The surface that this nanobody covered on the bacterial mitomycin resistance protein was an acidic loop and the helices on either side of it. Glutamate and aspartate side chains lay there among prolines, with tryptophans and an arginine toward one edge. Nothing was measured in the lab: all structures were computed, and each effect was called from how a prediction rated the interface.

Target sequence: MPVAKPESRRLQDLVSVGPAIEAAFHELGIFEVKALIGQDADRLFKRLCQQRRERIDICCRDVFAAAIAQAEDPELPEEARQWWWWSRRRKANQA

Starting nanobody: QVQLQESGGGLVQPGGSLRLSCAASGTDFRYNAMGWYRQAPGKERELVASILRSGFIFYAESVEGRFTISRDNVKNTLYLQMNSLKPEDTAMYYCRDNIEKSWGQGTQVTVSS

Predicted starting complex, target first:
Amino acid sequence: MPVAKPESRRLQDLVSVGPAIEAAFHELGIFEVKALIGQDADRLFKRLCQQRRERIDICCRDVFAAAIAQAEDPELPEEARQWWWWSRRRKANQA
Amino acid sequence: QVQLQESGGGLVQPGGSLRLSCAASGTDFRYNAMGWYRQAPGKERELVASILRSGFIFYAESVEGRFTISRDNVKNTLYLQMNSLKPEDTAMYYCRDNIEKSWGQGTQVTVSS
């Protein structure tokens, strides 16, 4: 196992991640950026909906996708850090 | 240490296809964010496509729909399938491991009639 580089970013340092999204991550047991690596946005979104027992705006899933990508690639292009970029990609894949 | 070796470049006519390969060694290839970059003469190096640990794939707008990135974790090889090539795609193409910050030496792609 290679030694992981030290992670200096907090969850809200990620683009698209504000206090509400950080709270959602905390409910899912995710407290640091490193814990996002390898996660699946659809699965996290489904778990959040199940835990809260409510319908949540699908944009939340798109923010999760943006956050996971930023965690996995520190050199992620600026456009892919924006949640609405992922919204467009999700809609295109649904066609 | 991480070593990346690109291959598969060459001369092709507009509308043609090429498949680039990047053989990786000395890295956690299966887990690292990997990317293809290109640099045309007189221009800055730009991201073409990347693939993340989660399986997410990013494409530059200029190549989306024409290029396909993939990786083979058994062969530790990153691929770029380039279809419908245009003269504007002419560049030196580089493989990169975005976690190790390692570059390959590049492979030339030239699209000309």

Residues are numbered sequentially along each chain, without an antibody numbering scheme. In the starting model, the binder's CDR2 lay against target E72 and reached across to target W85, W86 and R89, while CDR3 met target D73, P74 and E75. Each candidate was made from the best design so far, called the parent, and all mutations were in the binder.

Relative to the starting design, A33R+L52V was predicted to bind far worse. In the parent, A33 in CDR1 rested on target D73, and L52 in CDR2 lay against target A69, E72 and D73. The candidate could not be placed reliably. Arginine suits an acidic neighbor in charge but may have been too large for an alanine's space, though the valine could also have been responsible.

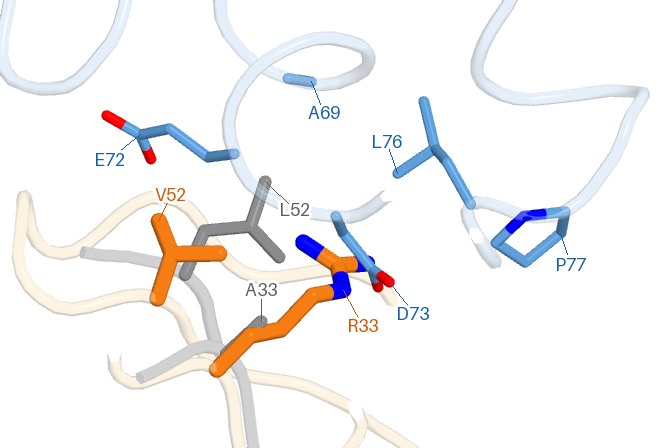
A33R+L52V laid onto the parent's pose near target A69, E72 and D73, with old side chains in gray, new ones in orange and target residues in blue. Dashes in these pictures mark polar contacts in a single prediction; the text follows the consensus of the predictions, so the two can differ.

F58A, compared with the parent, was predicted to reduce affinity sharply. The F58 ring in CDR2 had covered target P77, E79, A80 and W85, and with alanine the model found no dependable pose. A methyl group probably could not replace a broad ring against proline and tryptophan.

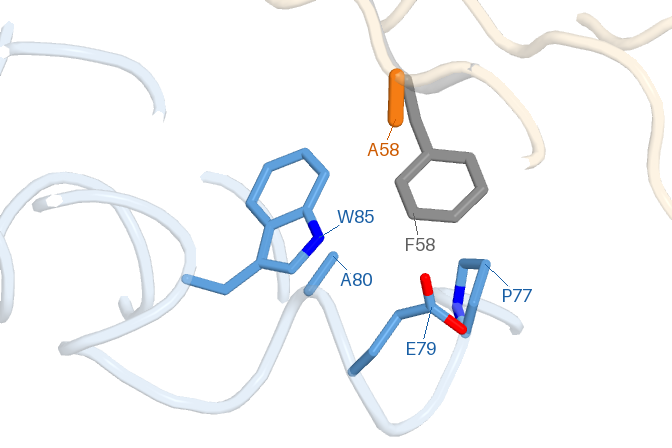
F58A laid onto the parent's pose, with target P77, E79, A80 and W85.

D28S+S54T, in CDR1 and CDR2, greatly weakened predicted binding. Binder D28 had no lasting contact, whereas S54 hydrogen-bonded to target E72 through both backbone and side chain. The candidate's placement was uncertain. Threonine keeps the hydroxyl but adds a methyl group, so crowding at position 54 was plausible, although the pair left it unproven.

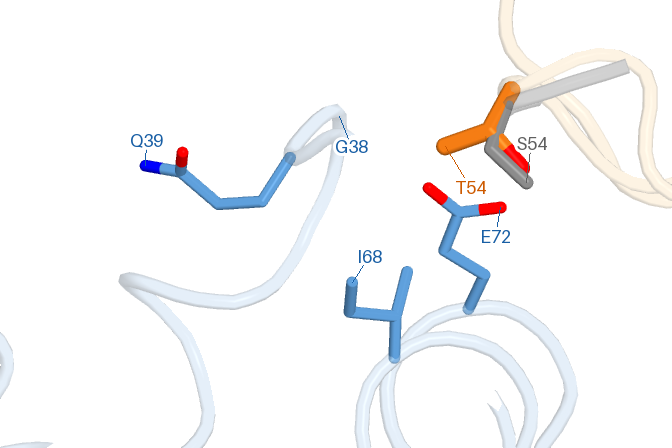
S54T laid onto the parent's pose, with target G38, Q39, I68 and E72.

Relative to the parent, N98K was expected to bind better. In CDR3, N98 had touched and hydrogen-bonded to target D73. Lysine formed a salt bridge with that aspartate and also lay along target E75. Elsewhere, binder Y37 gained a hydrogen bond to target E75, and binder F58 lost touch with target A80. A long, flexible, positive side chain appeared to suit the acidic loop, and N98K was carried forward.

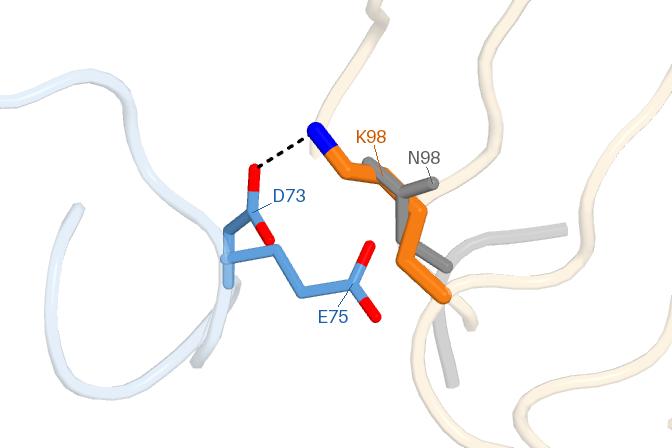
N98K beside target D73 and E75.

R96T+I99V, compared with this new parent, was predicted to lower affinity severely. Within CDR3, R96 had formed a salt bridge with target E75, and I99 had rested on target P74. No credible complex emerged. Losing the charge pair was a likely cause, but the shorter valine could also have loosened the contact with the proline.

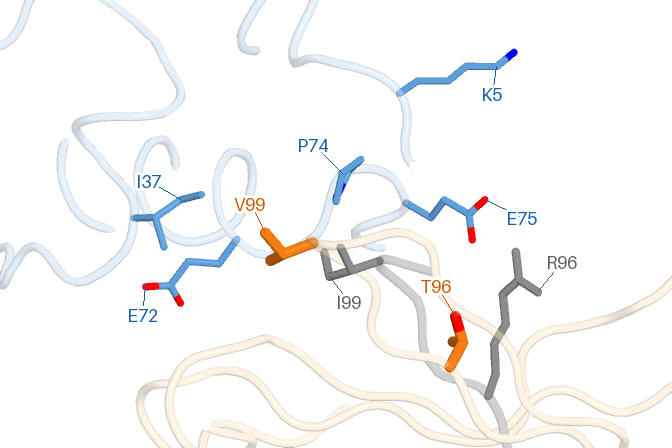
R96T+I99V with target E72, P74 and E75.

S54A in CDR2 weakened modelled binding by a large margin. Alanine kept the backbone hydrogen bond to target E72 but lost the one from the side chain, and binder F56 came away from target W85 and R89. This lone mutation suggested that the serine hydroxyl both engaged the glutamate and helped position the rest of the loop.

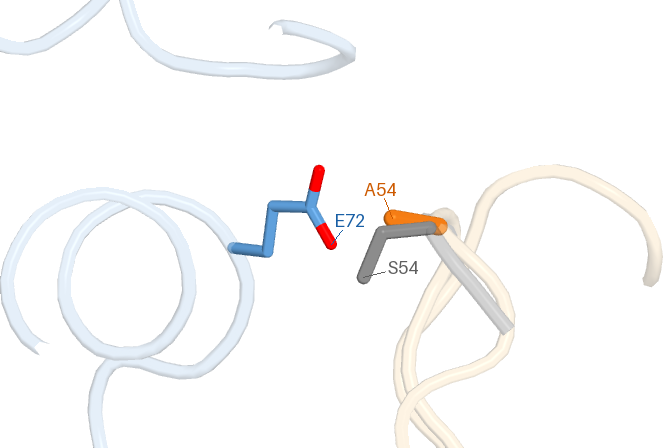
S54A beside target E72.

Relative to the parent, L52K+K98L was expected to bind much worse. It put a charge where leucine had met target A69, E72 and D73, and removed the lysine that paired with target D73. The model gave no trustworthy pose. A positive charge was apparently not interchangeable between the two sites, though the harm could have come from either.

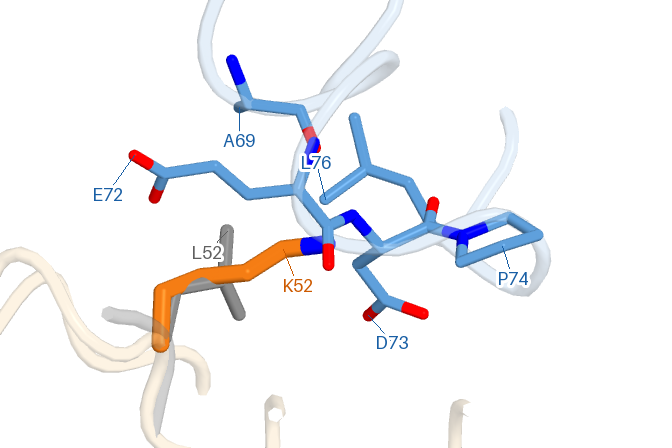
L52K laid onto the parent's pose, with target A69, E72, D73 and L76.

R53N+F56Q, compared with the parent, was predicted to cost a great deal of affinity. In CDR2, R53 had lain against target I37, G38 and E72, and F56 against target W85, W86 and R89. The candidate had no reliable placement. Both replacements were polar amides, which probably offered too little nonpolar surface for the isoleucine and tryptophans, but their effects could not be separated.

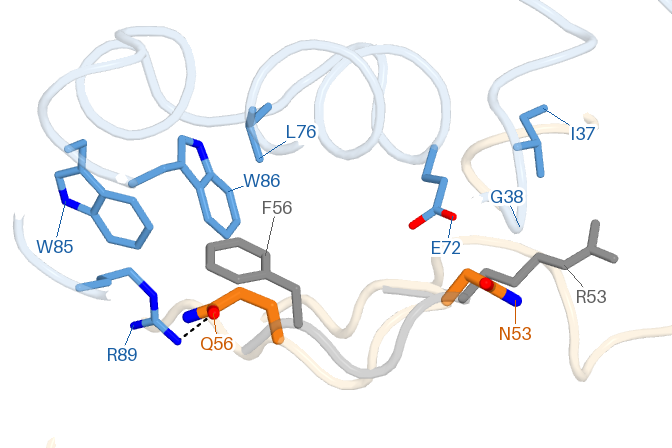
R53N+F56Q with target I37, G38, E72, W85, W86 and R89.

L52T+R53Y in CDR2 strengthened predicted binding. Threonine gave up the leucine's contacts with target A69 and D73 but stayed against target E72 and hydrogen-bonded to it. Tyrosine covered target I37, G38 and E72, as the arginine had. Binder Y31, F56 and F58 picked up contacts with target P2, L76 and A80, respectively, while binder Y37 lost its bond to target E75. A small hydroxyl side chain by the glutamate and a ring over the isoleucine and glycine could both have helped. They entered the parent together, with neither tested alone.

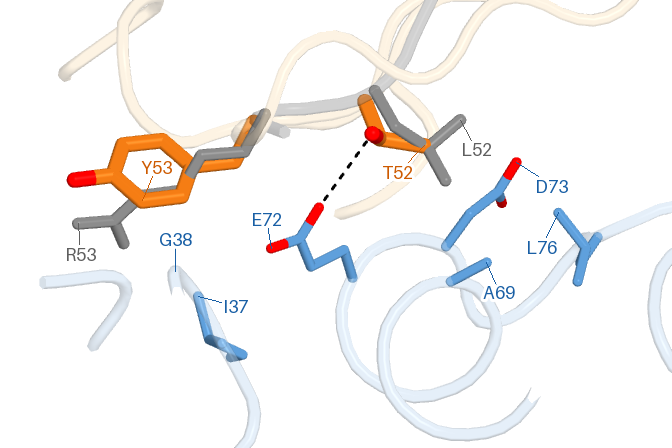
L52T+R53Y with target I37, G38, A69, E72 and D73.

Relative to that parent, F58P was predicted to bind far worse. Proline kept none of the phenylalanine's contacts with target P77, E79, A80 and W85, and binder Y53 slipped off target E72. As with alanine, the missing aromatic ring was the simplest explanation, and proline may also have distorted the backbone.

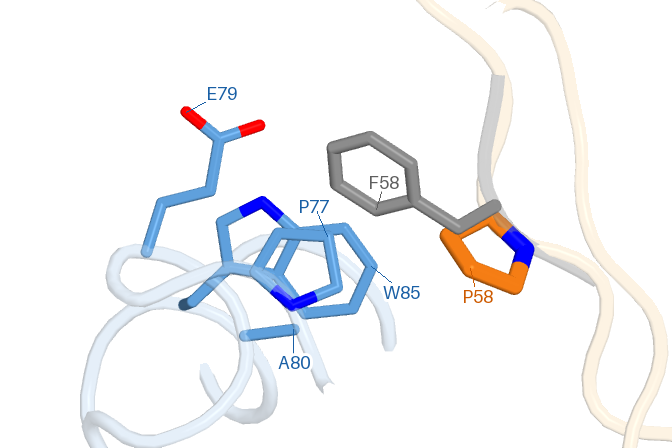
F58P with target P77, E79, A80 and W85.

F56W, compared with the parent, was expected to reduce affinity steeply. Binder F56 had nestled among target L76, W85, W86 and R89, and the tryptophan version could not be placed with confidence. Since the side chain remained aromatic, the likely problem was a ring too large or differently shaped for the space.

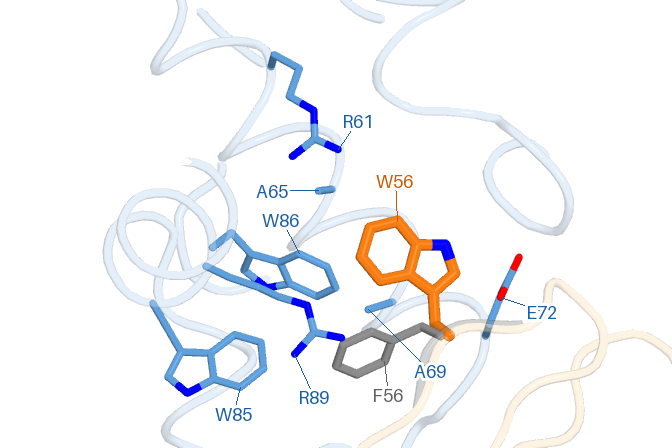
F56W laid onto the parent's pose, with target A69, W85, W86 and R89.

S54N+K98R, in CDR2 and CDR3, substantially weakened computed binding. Asparagine kept the hydrogen bonds to target E72, lay against target G38 and E72, and bonded to the backbone of target Q39. Arginine kept the salt bridge with target D73 and added a bond to the backbone of target E75. Binder K101 gained a salt bridge with target E75, while binder T52 lost its close fit against target E72. These mostly favorable-looking contacts did not explain the large drop.

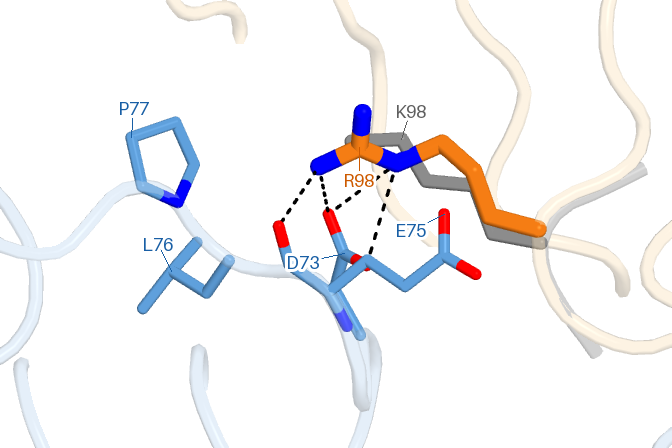
K98R with target D73, E75, L76 and P77.

Relative to the parent, N32D+F56L was expected to bind worse. In CDR1, N32 had only grazed target P2, and aspartate made no stable contact. Leucine at 56 still touched target W86, but traded target L76, W85 and R89 for I68 and A69. It may have filled the site less well than a flat phenyl ring, although the added negative charge could have contributed.

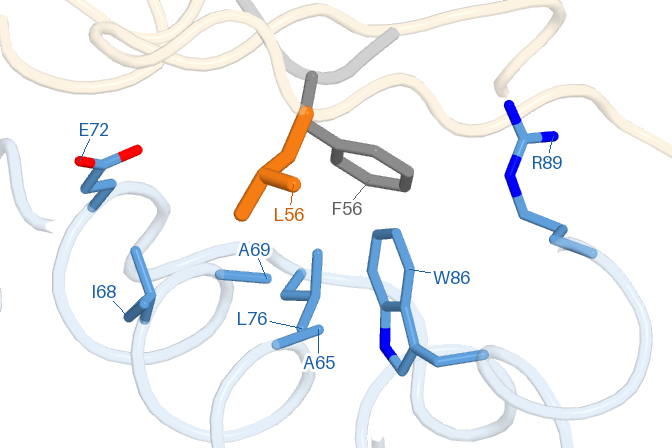
F56L with target I68, A69, L76, W86 and R89.

F58W+I99H, compared with the parent, was predicted to enhance affinity. Tryptophan retained contact with target P77, E79 and W85, let go of A80 and donated a hydrogen bond to E79. Histidine stayed on target P74, as isoleucine had, and bonded to the backbone of target E72. Each ring thus combined surface contact with a polar interaction, a plausible source of the gain, though their shares were unknown. Both were carried forward.

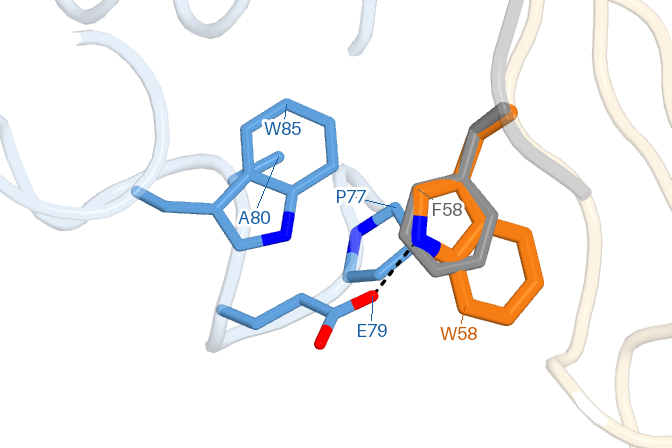
F58W with target P77, E79, A80 and W85.

K101G in CDR3 severely weakened predicted binding. The lysine's salt bridge with target E75 disappeared, glycine made no persistent contact, and the binder shifted on the target. The charge pair may have helped fix its orientation, and glycine could also have made the loop more flexible.

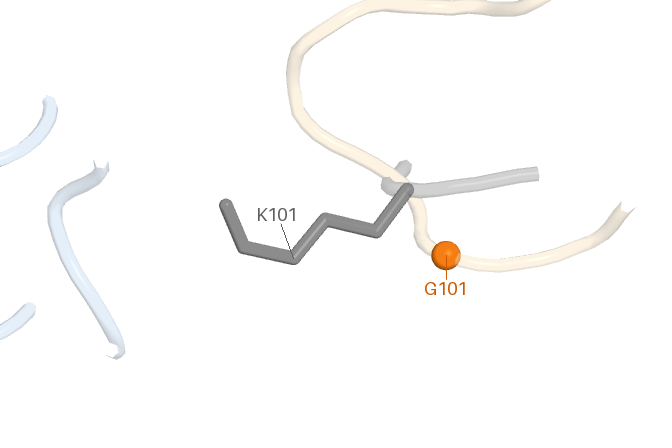
K101G with the parent laid onto the new pose and no target residue close enough to draw.

Relative to the parent, T52Y was expected to bind far worse. Tyrosine lost the threonine's hydrogen bond to target E72, made one to target D73, and touched target E72, D73 and L76. Binder Y53 gained a backbone bond to target E72, and binder F56 moved from target L76 to A69. Binder A33 and K98 lost their close contacts with target D73 and E75, respectively. The bulky ring seemed to gain its contacts at its neighbors' expense.

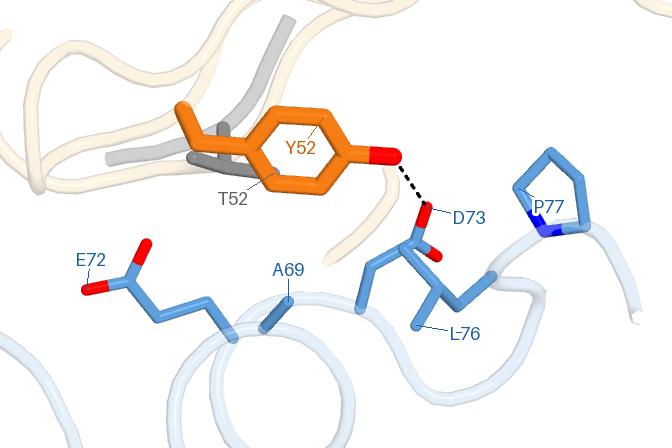
T52Y with target A69, E72, D73 and L76.

R30E+E100N, compared with the parent, was predicted to leave affinity about the same. Position 30 in CDR1 made no regular contact with either side chain, and position 100 in CDR3 only brushed target K5 before and after. Their place at the margin probably explained the tolerance for altered charge. The parent was retained.

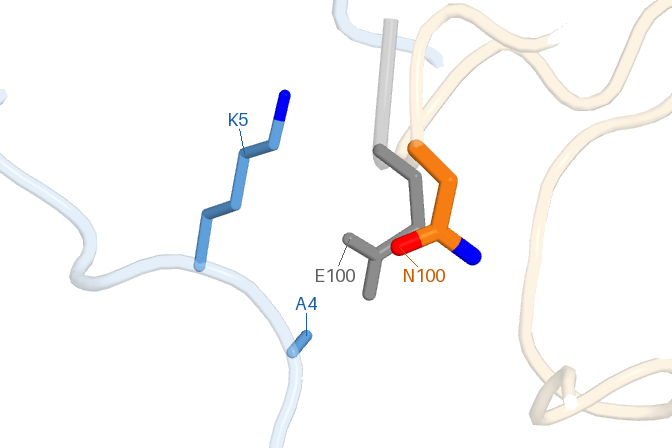
E100N near target A4 and K5.

D28G+K101H, in CDR1 and CDR3, greatly weakened modelled binding. Binder D28 had lightly touched target P2, and K101 had paired with target E75. The candidate adopted a different pose, with G28 bonding through its backbone to target R89 and H101 touching and hydrogen-bonding to target D42. Histidine is shorter than lysine and mostly neutral, so loss of the salt bridge fitted the K101G result, though a role for D28G was not excluded.

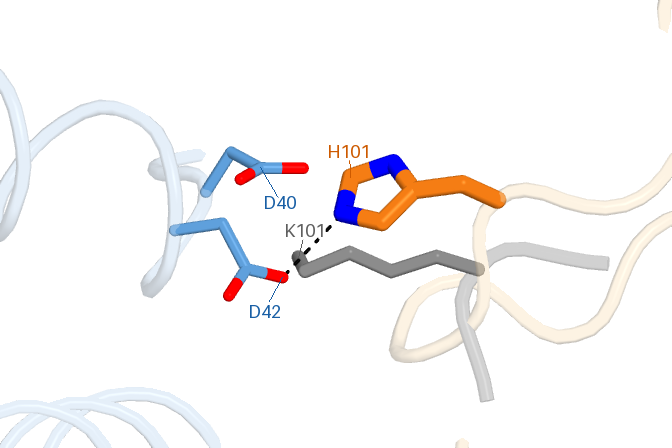
K101H with the parent laid onto the new pose, near target D40 and D42.

Relative to the parent, Y31W+S50H was predicted to bind much worse. Y31 in CDR1 had rested on target P2, and S50 in CDR2 had just reached target D73. No convincing pose was found. Both mutations added bulk and either could have crowded the interface, but the parent's contacts did not settle the cause.

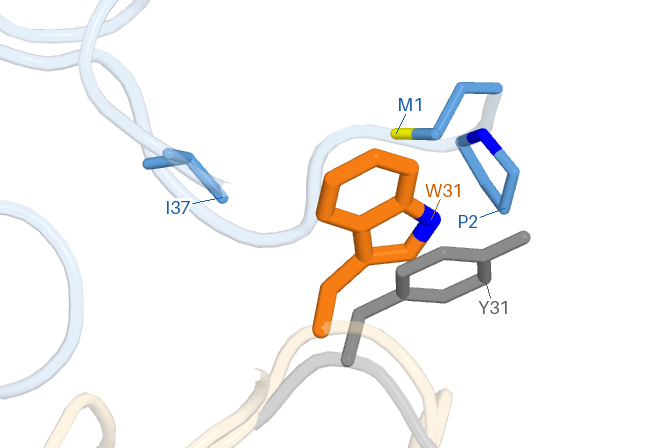
Y31W laid onto the parent's pose, with target M1, P2 and I37.

The best design overall carried L52T+R53Y+F58W+N98K+I99H. It had a confidently modelled interface and was predicted to bind far better than the starting nanobody.

Final nanobody: QVQLQESGGGLVQPGGSLRLSCAASGTDFRYNAMGWYRQAPGKERELVASITYSGFIWYAESVEGRFTISRDNVKNTLYLQMNSLKPEDTAMYYCRDKHEKSWGQGTQVTVSS

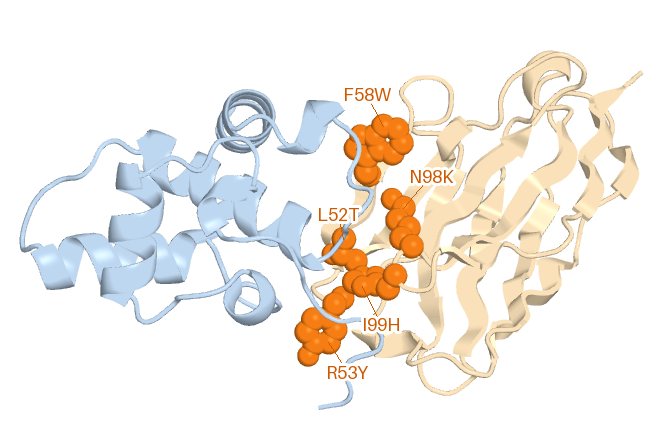
The whole final complex, with the target in pale blue, the binder in pale orange and the side chains that differ from the start as orange spheres.

On this target, the predictions favored positive side chains facing the acidic loop, with binder K98 at target D73 and binder R96 and K101 at target E75. Single mutations supported the lysines, while R96 was only changed in a pair. At target E72, they favored small hydroxyl side chains at binder positions 52 and 54. Around that polar center they favored rings: tyrosine at 53 over target I37 and G38, phenylalanine at 56 against target W85, W86 and R89, tryptophan at 58 on target P77 and E79, and histidine at 99 on target P74. The residues at 52, 53, 58 and 99 arrived in pairs, so their individual benefits remained uncertain.

The predictions argued against removing the ring at 58, the hydroxyl at 54 or the lysine at 101, and against a bulky ring at 52 or a larger one at 56. Added bulk at 31, 33, 50 and 54 was suspect on the weaker evidence of paired mutations, whereas 30 and 100 tolerated the changes tried. Extra contacts alone did not ensure a better prediction, and the favored side chains were those that matched the local chemistry while leaving the main interactions in place.